Biochemist: The target is a MaoC family dehydratase from a Chloroflexota bacterium.

Target sequence: MGSVITDVMQSFIGAKSPPITYRVSHRDVARFNAAIRGVLPPVENDPDLEGNEAMIEANPLILRSFITAPFDPPFPEPFHDVLDGGSRFKFIRPVVAGDEITAVRKMQEIFEKSGRFGPMLFKITEVSYSDASGELVATQESTSISYGRPAGSV

Starting minibinder: QLSLRQVTLLLAVLAARNGDAVITAEVKIRSGGRLLLVTIRASAEEDEDGIITITVRNDYEPIDDDDDD

Computed backbone of the complex, before any changes:
């Protein structure tokens, strides 16, 4: 009968985090590419393709490494534990070394479900990644699932 | 073992390379004092405007061993 979702929680729908701006350096691009190569099978053996020179365009998933600010004021979490429900990324234009990218998270949706973990709070947020001109570069819509012991309990 | 975050990144990269195929992996994590099996499914598509969408979905299942952890 009772809902986990409070009026304060509902007021977060449409709220945005403080923006954070990152510069995508050639070093960042090279480090990301090297990390990928360290765990995936190599597809080439050309030293120039190891990302040490002439590397301009980033793998767009580099944006996933940029953190966003927490909401201010912080979301009043009802439970102790959280699971990552997944993400949907949209890549609208390439990211290149030298880009300044601003990340802002928006609370889009809050809803409750019950299941094998008991009551669960679902939050859908979307990070918008914009370039220095304000044009959208990419988005990441993410689902978080809060569950478990009520906040403040042991 | 690779973390859930690392496996997710690798699956997303692989999905982008393989087009419409769904790429799947399993990882064990500990959350809420429980051991959980996470099934990670990633896919990619490109629309008419050239926008690439990568979708990752995680399903969680408690590992049933009668322990209290």
């Amino acid at each position: 009968m009772g809902s986990v979702i409070t009026d304060v929680m509902q007021s977060f729908i449409g709220a945005k985090s403080p923006p954070i701006t990152y510069r995508v350096s050639h070093r960042d691009v090279a480090r990301f590419n090297a990390a990928i190569r360290g765990v995936l099978p190599p597809v080439e053996n050309d030293p120039d393709l190891e990302g040490n020179e002439a590397m301009i365009e980033a793998n767009p998933l580099i944006l996933r490494s940029f953190i966003t600010a927490p909401f201010d004021p912080p979301f009043p979490e009802p439970f102790h534990d959280v699971l990552d429900g997944g993400s949907r990324f949209k890549f609208i234009r390439p990211v290149v070394a030298g880009d300044e990218i601003t990340a802002v998270r928006k609370m889009q949706e809050i809803f409750e479900k019950s299941g094998r973990f008991g009551p669960m709070l679902f939050k859908i947020t979307e990070v918008s990644y914009s370039d220095a001109s304000g044009e959208l570069v990419a988005t990441q819509e993410s689902t978080s699932i809060s569950y478990g012991r009520p906040a403040g309990s042991v | 073992q690779l973390s859930l975050r690392q496996v997710t990144l690798l699956l997303a990269v692989l999905a982008a390379r393989n087009g419409d195929a769904v790429i799947t992996a399993e990882v064990k994590i500990r959350s809420g004092g429980r051991l959980l099996l996470v099934t990670i499914r990633a896919s990619a598509e490109e629309d008419e405007d050239g926008i690439i969408t990568i979708t990752v979905r995680n399903d969680y299942e408690p590992i049933d061993d009668d322990d209290d952890d």

Structural biologist: All structures and binding changes here are computed predictions, not measurements.

Biochemist: The first mutant changes the binder's leucine 10 to methionine and valine 56 to glutamate. Leu10 rests on target Val39 and Leu40, and Val56 pairs backbones with target Ser87. Say whether this raises predicted binding.

Structural biologist: It doesn't; it lowers it sharply. Glu56 keeps the pairing, but Met10 finds no stable partner and neighboring helix contacts go, so the helix may sit less snugly.

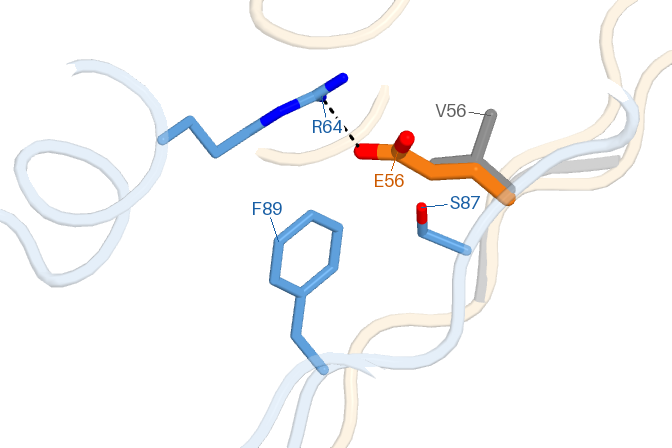
Valine 56 to glutamate near target Arg64, Ser87 and Phe89, with the old side chain gray, the new orange and the target blue. These views use one predicted model apiece and draw its polar contacts as dashes; the text counts only contacts that most of the models share.

Biochemist: Next, asparagine 58 to aspartate and glutamate 61 to leucine. Asn58 hydrogen-bonds to the backbone of target Asp84 and Gly85; Glu61 grazes target Arg116. Would these disrupt binding?

Structural biologist: Yes, predicted binding is badly disrupted. Leu61 still only grazes, while Asp58 loses those bonds and puts negative charge beside Asp84, the likelier problem.

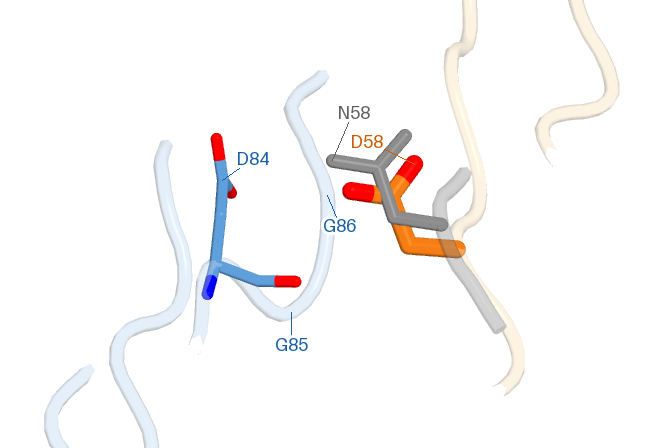
Asparagine 58 to aspartate beside target Asp84, Gly85 and Gly86.

Biochemist: Is binding worse or better with serine 31 to asparagine and glutamate 61 to methionine? Ser31 hydrogen-bonds to target Tyr147, and Glu61 skims Arg116.

Structural biologist: Neither; the prediction is about unchanged. Asn31 keeps Tyr147 and adds target Val82 and Leu83, and Met61 leans on Arg116. Binder Gly32 loses its bond to target Asp81, perhaps offsetting those gains.

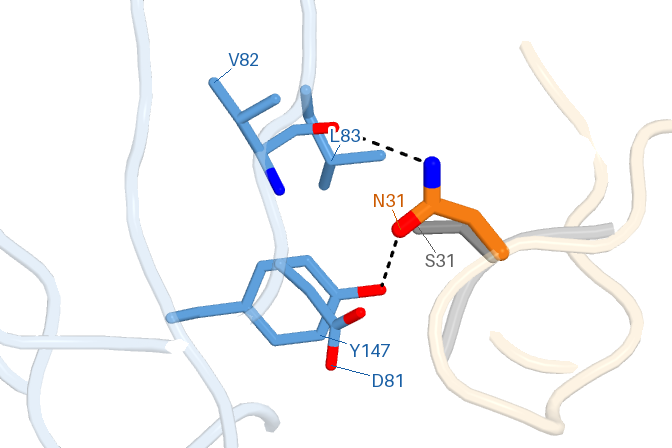
Serine 31 to asparagine among target Asp81, Val82, Leu83 and Tyr147.

Biochemist: Take leucine 14 to histidine and isoleucine 29 to methionine. Leu14 lies against target Leu40, and Ile29 brushes target Leu83. Say whether binding rises.

Structural biologist: It doesn't; it is predicted to fall. Met29 remains marginal, His14 leaves Leu40, and binder Arg5 and Thr8 lose packing with target Arg64, suggesting a disturbance along the helix.

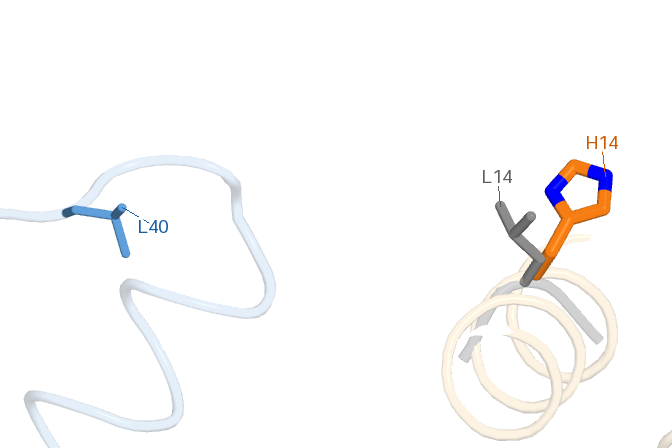
Leucine 14 to histidine near target Leu40.

Biochemist: Would leucine 14 to isoleucine with arginine 17 to tyrosine disrupt binding? Leu14 meets Leu40, which Arg17 only skirts, along with target Ile36 and Val43.

Structural biologist: Yes, modelled binding weakens. Tyr17 reaches Leu40, but Ile14 lets go and contacts with Arg64 fade again. Isoleucine branches close to the backbone, which may suit this helix less well.

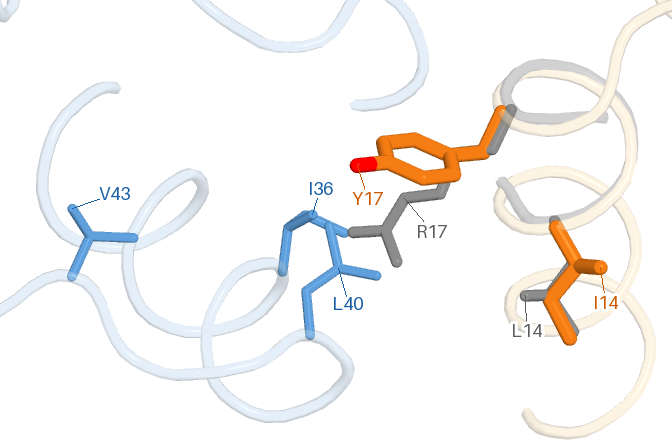
Arginine 17 to tyrosine and leucine 14 to isoleucine near target Ile36, Leu40 and Val43.

Biochemist: Now leucine 10 to phenylalanine, serine 31 to glycine, isoleucine 54 to leucine and valine 56 to glutamine. The originals contact, respectively, the target's Val39 and Leu40; Tyr147; Leu61, Phe89 and Phe91; and Ser87. Worse or better?

Structural biologist: Far worse, in the prediction. Phe10 trades Val39 for target Pro41, Gly31 keeps only a backbone bond, and Leu54 loses Leu61. Strand pairing survives, including at Gln56, so side-chain fit probably suffers, though no mutation can be singled out.

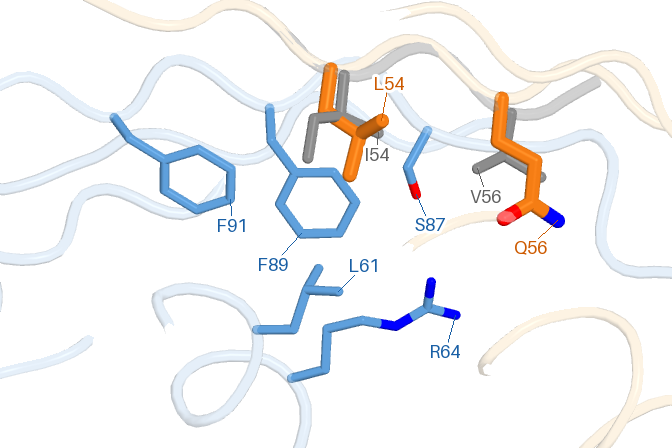
Isoleucine 54 to leucine and valine 56 to glutamine near target Leu61, Ser87, Phe89 and Phe91.

Biochemist: Consider glycine 32 to isoleucine and threonine 55 to serine. Gly32's backbone bonds to Asp81, and Thr55 hardly reaches target Ser87 and Arg88. Say whether binding improves.

Structural biologist: It doesn't; computed binding drops steeply. Ser55 stays peripheral, while Ile32 presses on Asp81 and Tyr147 without the hydrogen bond. The loop may need glycine's small size and flexibility.

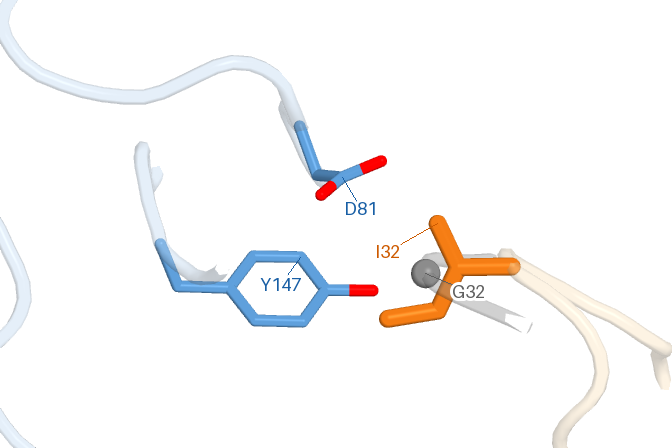
Glycine 32 to isoleucine beside target Asp81 and Tyr147.

Biochemist: How about arginine 5 to lysine, threonine 8 to serine, leucine 10 to glutamate and glycine 32 to histidine? Arg5 hydrogen-bonds to Arg64 despite their like charges, Thr8 rests against it, Leu10 covers Val39 and Leu40, and Gly32 bonds to Asp81. Would binding be disrupted?

Structural biologist: Yes, severely, according to the model. His32 bonds to Asp81, but Lys5 scarcely reaches Arg64, and Ser8 and Glu10 make no lasting contact. Glutamate is plausibly a poor match for that hydrophobic patch.

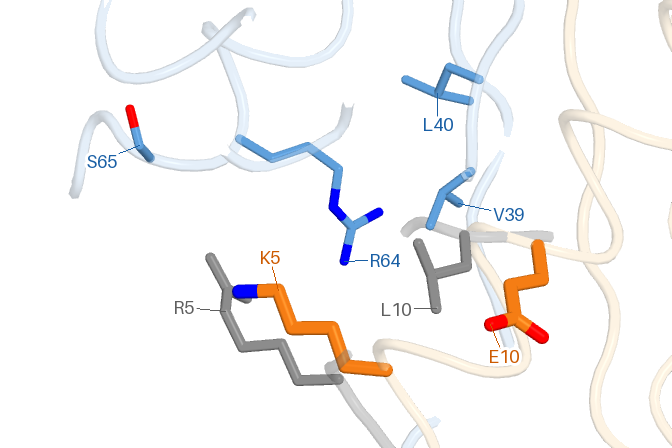
Arginine 5 to lysine and leucine 10 to glutamate with target Val39, Leu40 and Arg64.

Biochemist: Next come leucine 10 to tyrosine, valine 13 to lysine, isoleucine 52 to tyrosine and tyrosine 60 to phenylalanine. Leu10 and Val13 share the Leu40 patch, Ile52 pairs backbones with Phe91, and Tyr60 lies on target Leu83, Asp84 and Phe117. Is binding worse or better?

Structural biologist: Much worse, as modelled. Tyr52 adds packing on Phe91 and Phe60 reaches target Ile145, but removing the hydroxyl costs a bond to Asp84's backbone. Tyr10 and Lys13 both disengage, probably sacrificing important hydrophobic packing.

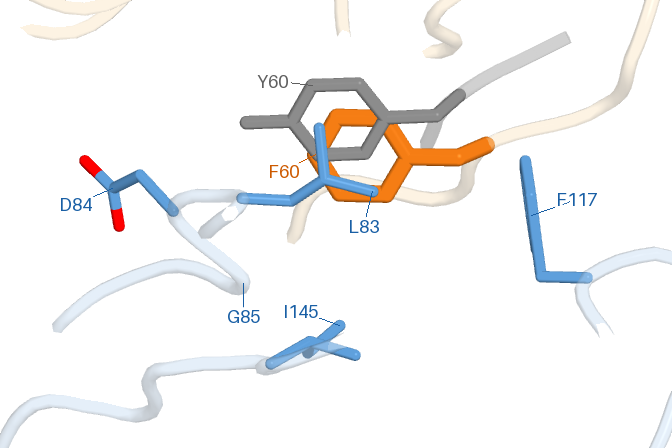
Tyrosine 60 to phenylalanine near target Leu83, Asp84, Phe117 and Ile145.

Biochemist: Say whether asparagine 58 to threonine with tyrosine 60 to leucine raises binding. Both originals hydrogen-bond to Asp84's backbone.

Structural biologist: It doesn't; the prediction is far poorer, with no reliable placement of the binder. New contacts can't be read, but both replacements are shorter and may be unable to reach that backbone.

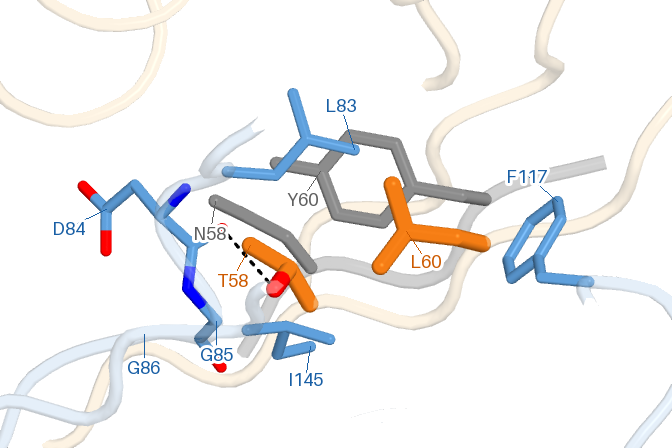
Tyrosine 60 to leucine and asparagine 58 to threonine near target Leu83, Asp84, Gly85 and Phe117.

Biochemist: Would arginine 5 to aspartate with glycine 19 to proline disrupt binding? Arg5 sits against Arg64; Gly19, in a loop, has no regular target partner.

Structural biologist: No, they enhance predicted binding, and this becomes the current lead. Asp5 keeps the backbone hydrogen bond and forms a salt bridge with Arg64. Replacing repulsion with attraction is the likely reason, although Pro19, still out of contact, could help by stiffening its loop.

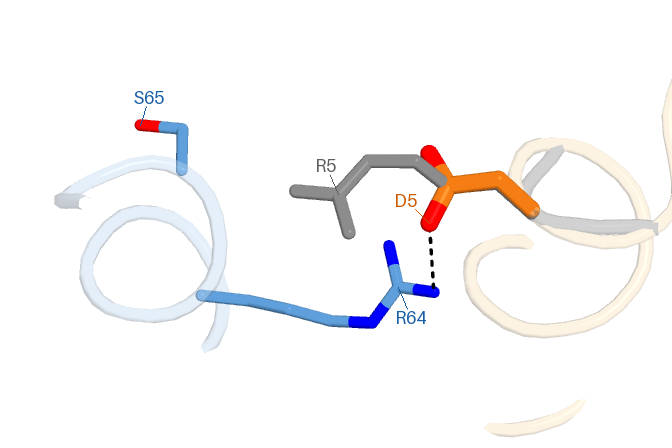
Arginine 5 to aspartate beside target Arg64 and Ser65.

Biochemist: On that lead, is binding worse or better with leucine 14 to proline and serine 31 to asparagine? Leu14 touches Leu40, and Ser31 bonds to Tyr147.

Structural biologist: The model says far worse. Asn31 makes the same contacts as when it was tolerated earlier. That points to Pro14, which leaves Leu40 and, lacking a backbone amide hydrogen, probably distorts the helix.

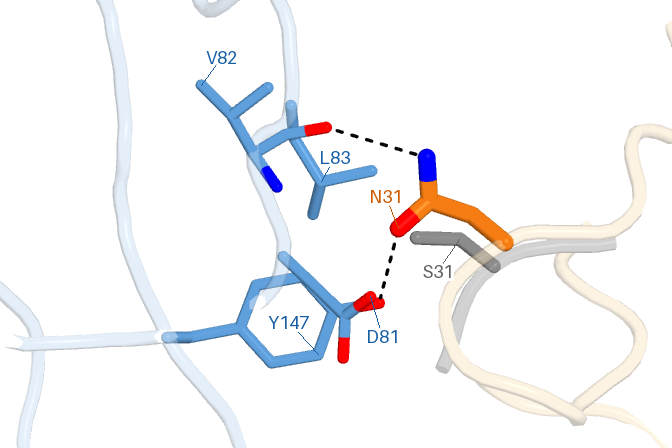
Serine 31 to asparagine near target Asp81, Val82, Leu83 and Tyr147.

Biochemist: Take aspartate 5 to glutamate, leucine 10 to valine, valine 13 to isoleucine and glycine 50 to serine. Asp5 bridges to Arg64, Leu10 and Val13 fill the Leu40 patch, and Gly50 grazes Phe91. Say whether binding rises.

Structural biologist: It doesn't; predicted binding collapses, and the binder's position is uncertain, so contacts can't explain it. Even conservative changes may add up to a poor fit.

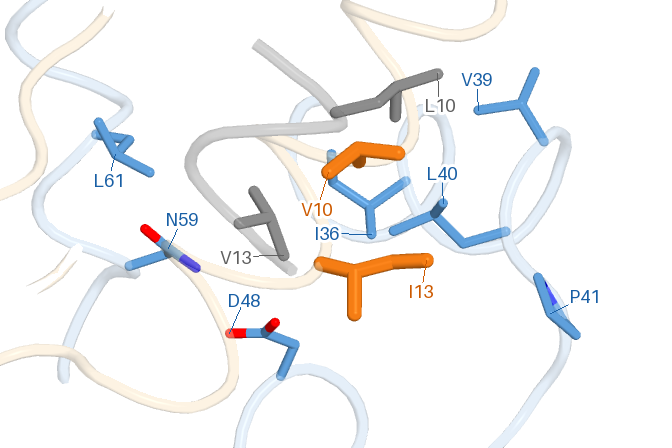
Valine 13 to isoleucine and leucine 10 to valine, overlaid on the lead's pose, near target Ile36, Val39, Leu40 and Leu61.

Biochemist: Would valine 13 to tryptophan, isoleucine 51 to valine, isoleucine 52 to alanine and glutamate 61 to lysine disrupt binding? Val13 nestles among target Ile36, Leu40 and Leu61, Ile52 pairs with Phe91, and Ile51 and Glu61 brush target Ile92 and Arg116, respectively.

Structural biologist: Yes, computed binding declines. Val51 settles on Ile92, Ala52 keeps the pairing and Lys61 stays marginal. Trp13 retains only Ile36, so it may be too bulky for that spot.

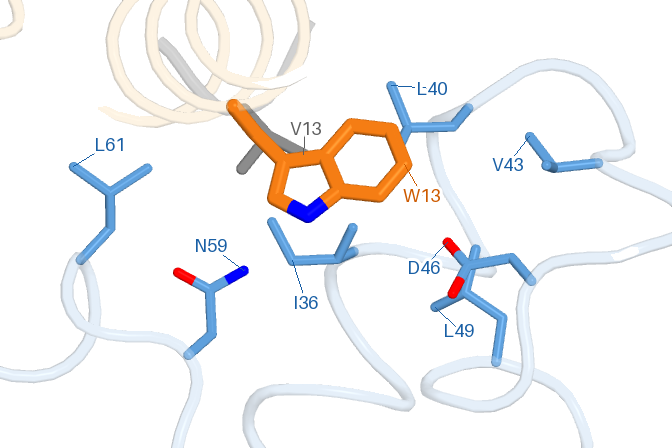
Valine 13 to tryptophan near target Ile36, Leu40 and Leu61.

Biochemist: Now threonine 8 to methionine, leucine 11 to alanine, isoleucine 51 to valine and isoleucine 52 to leucine. Thr8 rests on Arg64, Leu11 has no stable contact, Ile51 skims Phe91 and Ile92, and Ile52 pairs with Phe91. Worse or better?

Structural biologist: Better, in the prediction, so these mutations join the current lead. Met8 lies on Asp84, Val51 on Ile92, and Leu52 adds side-chain packing to its Phe91 pairing; Ala11 stays clear. Fuller packing probably helps, but the credit can't be divided.

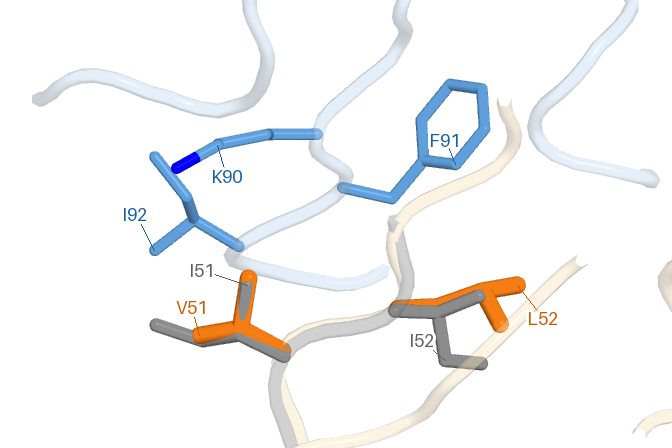
Isoleucine 52 to leucine and isoleucine 51 to valine beside target Lys90, Phe91 and Ile92.

Biochemist: Say whether leucine 14 to phenylalanine with arginine 17 to glutamate raises binding. In this lead, Leu14 meets Leu40 and Arg17 forms a salt bridge with target Asp46.

Structural biologist: It doesn't; modelled binding is essentially flat. Neither new residue holds a contact, so both old interactions look dispensable. The earlier losses with position 14 mutations probably involved more than leaving Leu40.

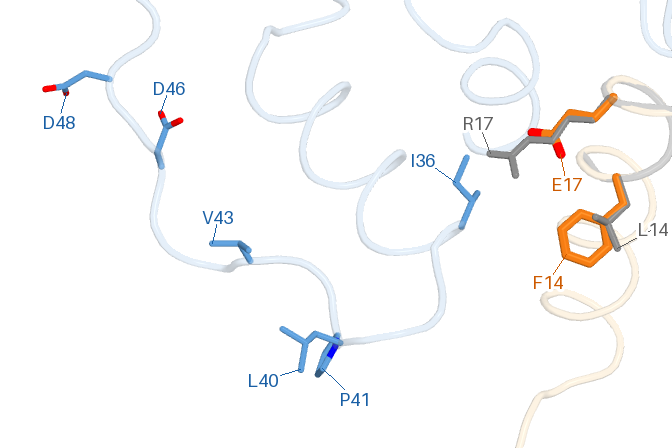
Arginine 17 to glutamate and leucine 14 to phenylalanine near target Leu40, Val43 and Asp46.

Biochemist: Would arginine 17 to valine, serine 31 to lysine, leucine 36 to methionine and glutamate 45 to serine disrupt binding? Arg17 pairs with Asp46, Ser31 with Tyr147, Leu36 covers Leu83 and Phe117, and Glu45 has no steady partner.

Structural biologist: No, predicted binding looks undisturbed, and the lead stays. Val17 takes up Leu40, Lys31 switches to Val82's backbone, Met36 preserves the packing and Ser45 remains free. These substitutes apparently make up for what is lost.

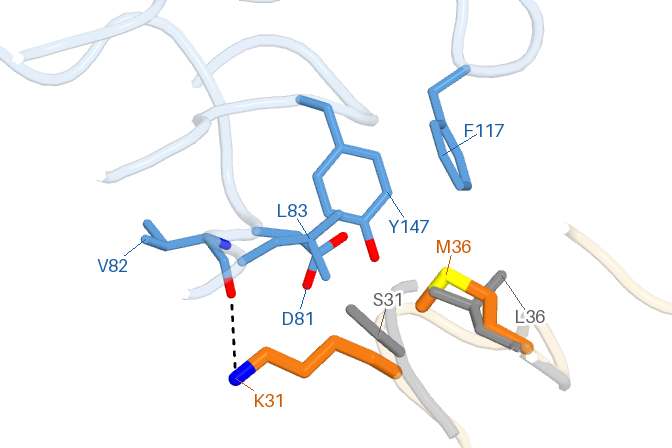
Serine 31 to lysine and leucine 36 to methionine near target Val82, Leu83, Phe117 and Tyr147.

Biochemist: Which design comes out best overall?

Structural biologist: The one carrying Asp5, Met8, Ala11, Pro19, Val51 and Leu52. Its interface is confidently modelled, and it is predicted to bind better than the start.

Final sequence: QLSLDQVMLLAAVLAARNPDAVITAEVKIRSGGRLLLVTIRASAEEDEDGVLTITVRNDYEPIDDDDDD

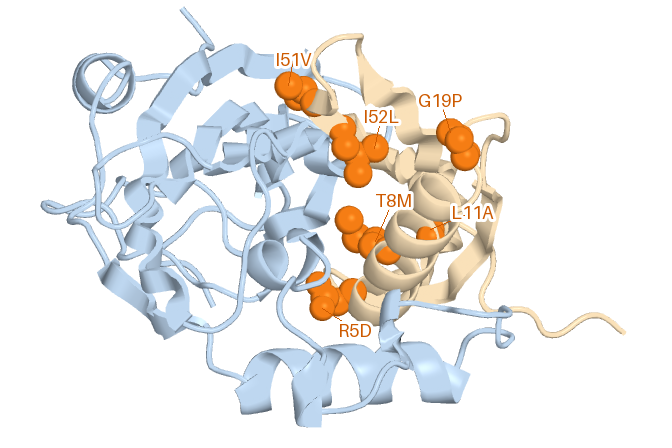
The final complex, with the target pale blue, the binder pale orange and changed side chains as orange spheres.

Biochemist: What does this target want from a binder?

Structural biologist: The predictions favor a strand pairing with the target's edge from Gly85 to Phe91. Along it, they favor hydrophobic Val51, Leu52 and Ile54 against target Ile92, Phe91 and Phe89, with Asn58 and Tyr60 hydrogen-bonding to Asp84's backbone. Binder Leu36 and Tyr60 cover target Leu83 and Phe117.

On the helix, they favor aspartate at position 5 opposite target Arg64, methionine at 8, and modestly sized hydrophobic Leu9, Leu10 and Val13 against target Phe32, Ile36, Val39, Leu40 and Leu61. Binder positions 17 and 31 look more forgiving.

Since mutations always came in groups, the warnings are inferences: avoid negative charge at 58, proline within the helix, bulk at 32, and charged or aromatic side chains at 10 and 13.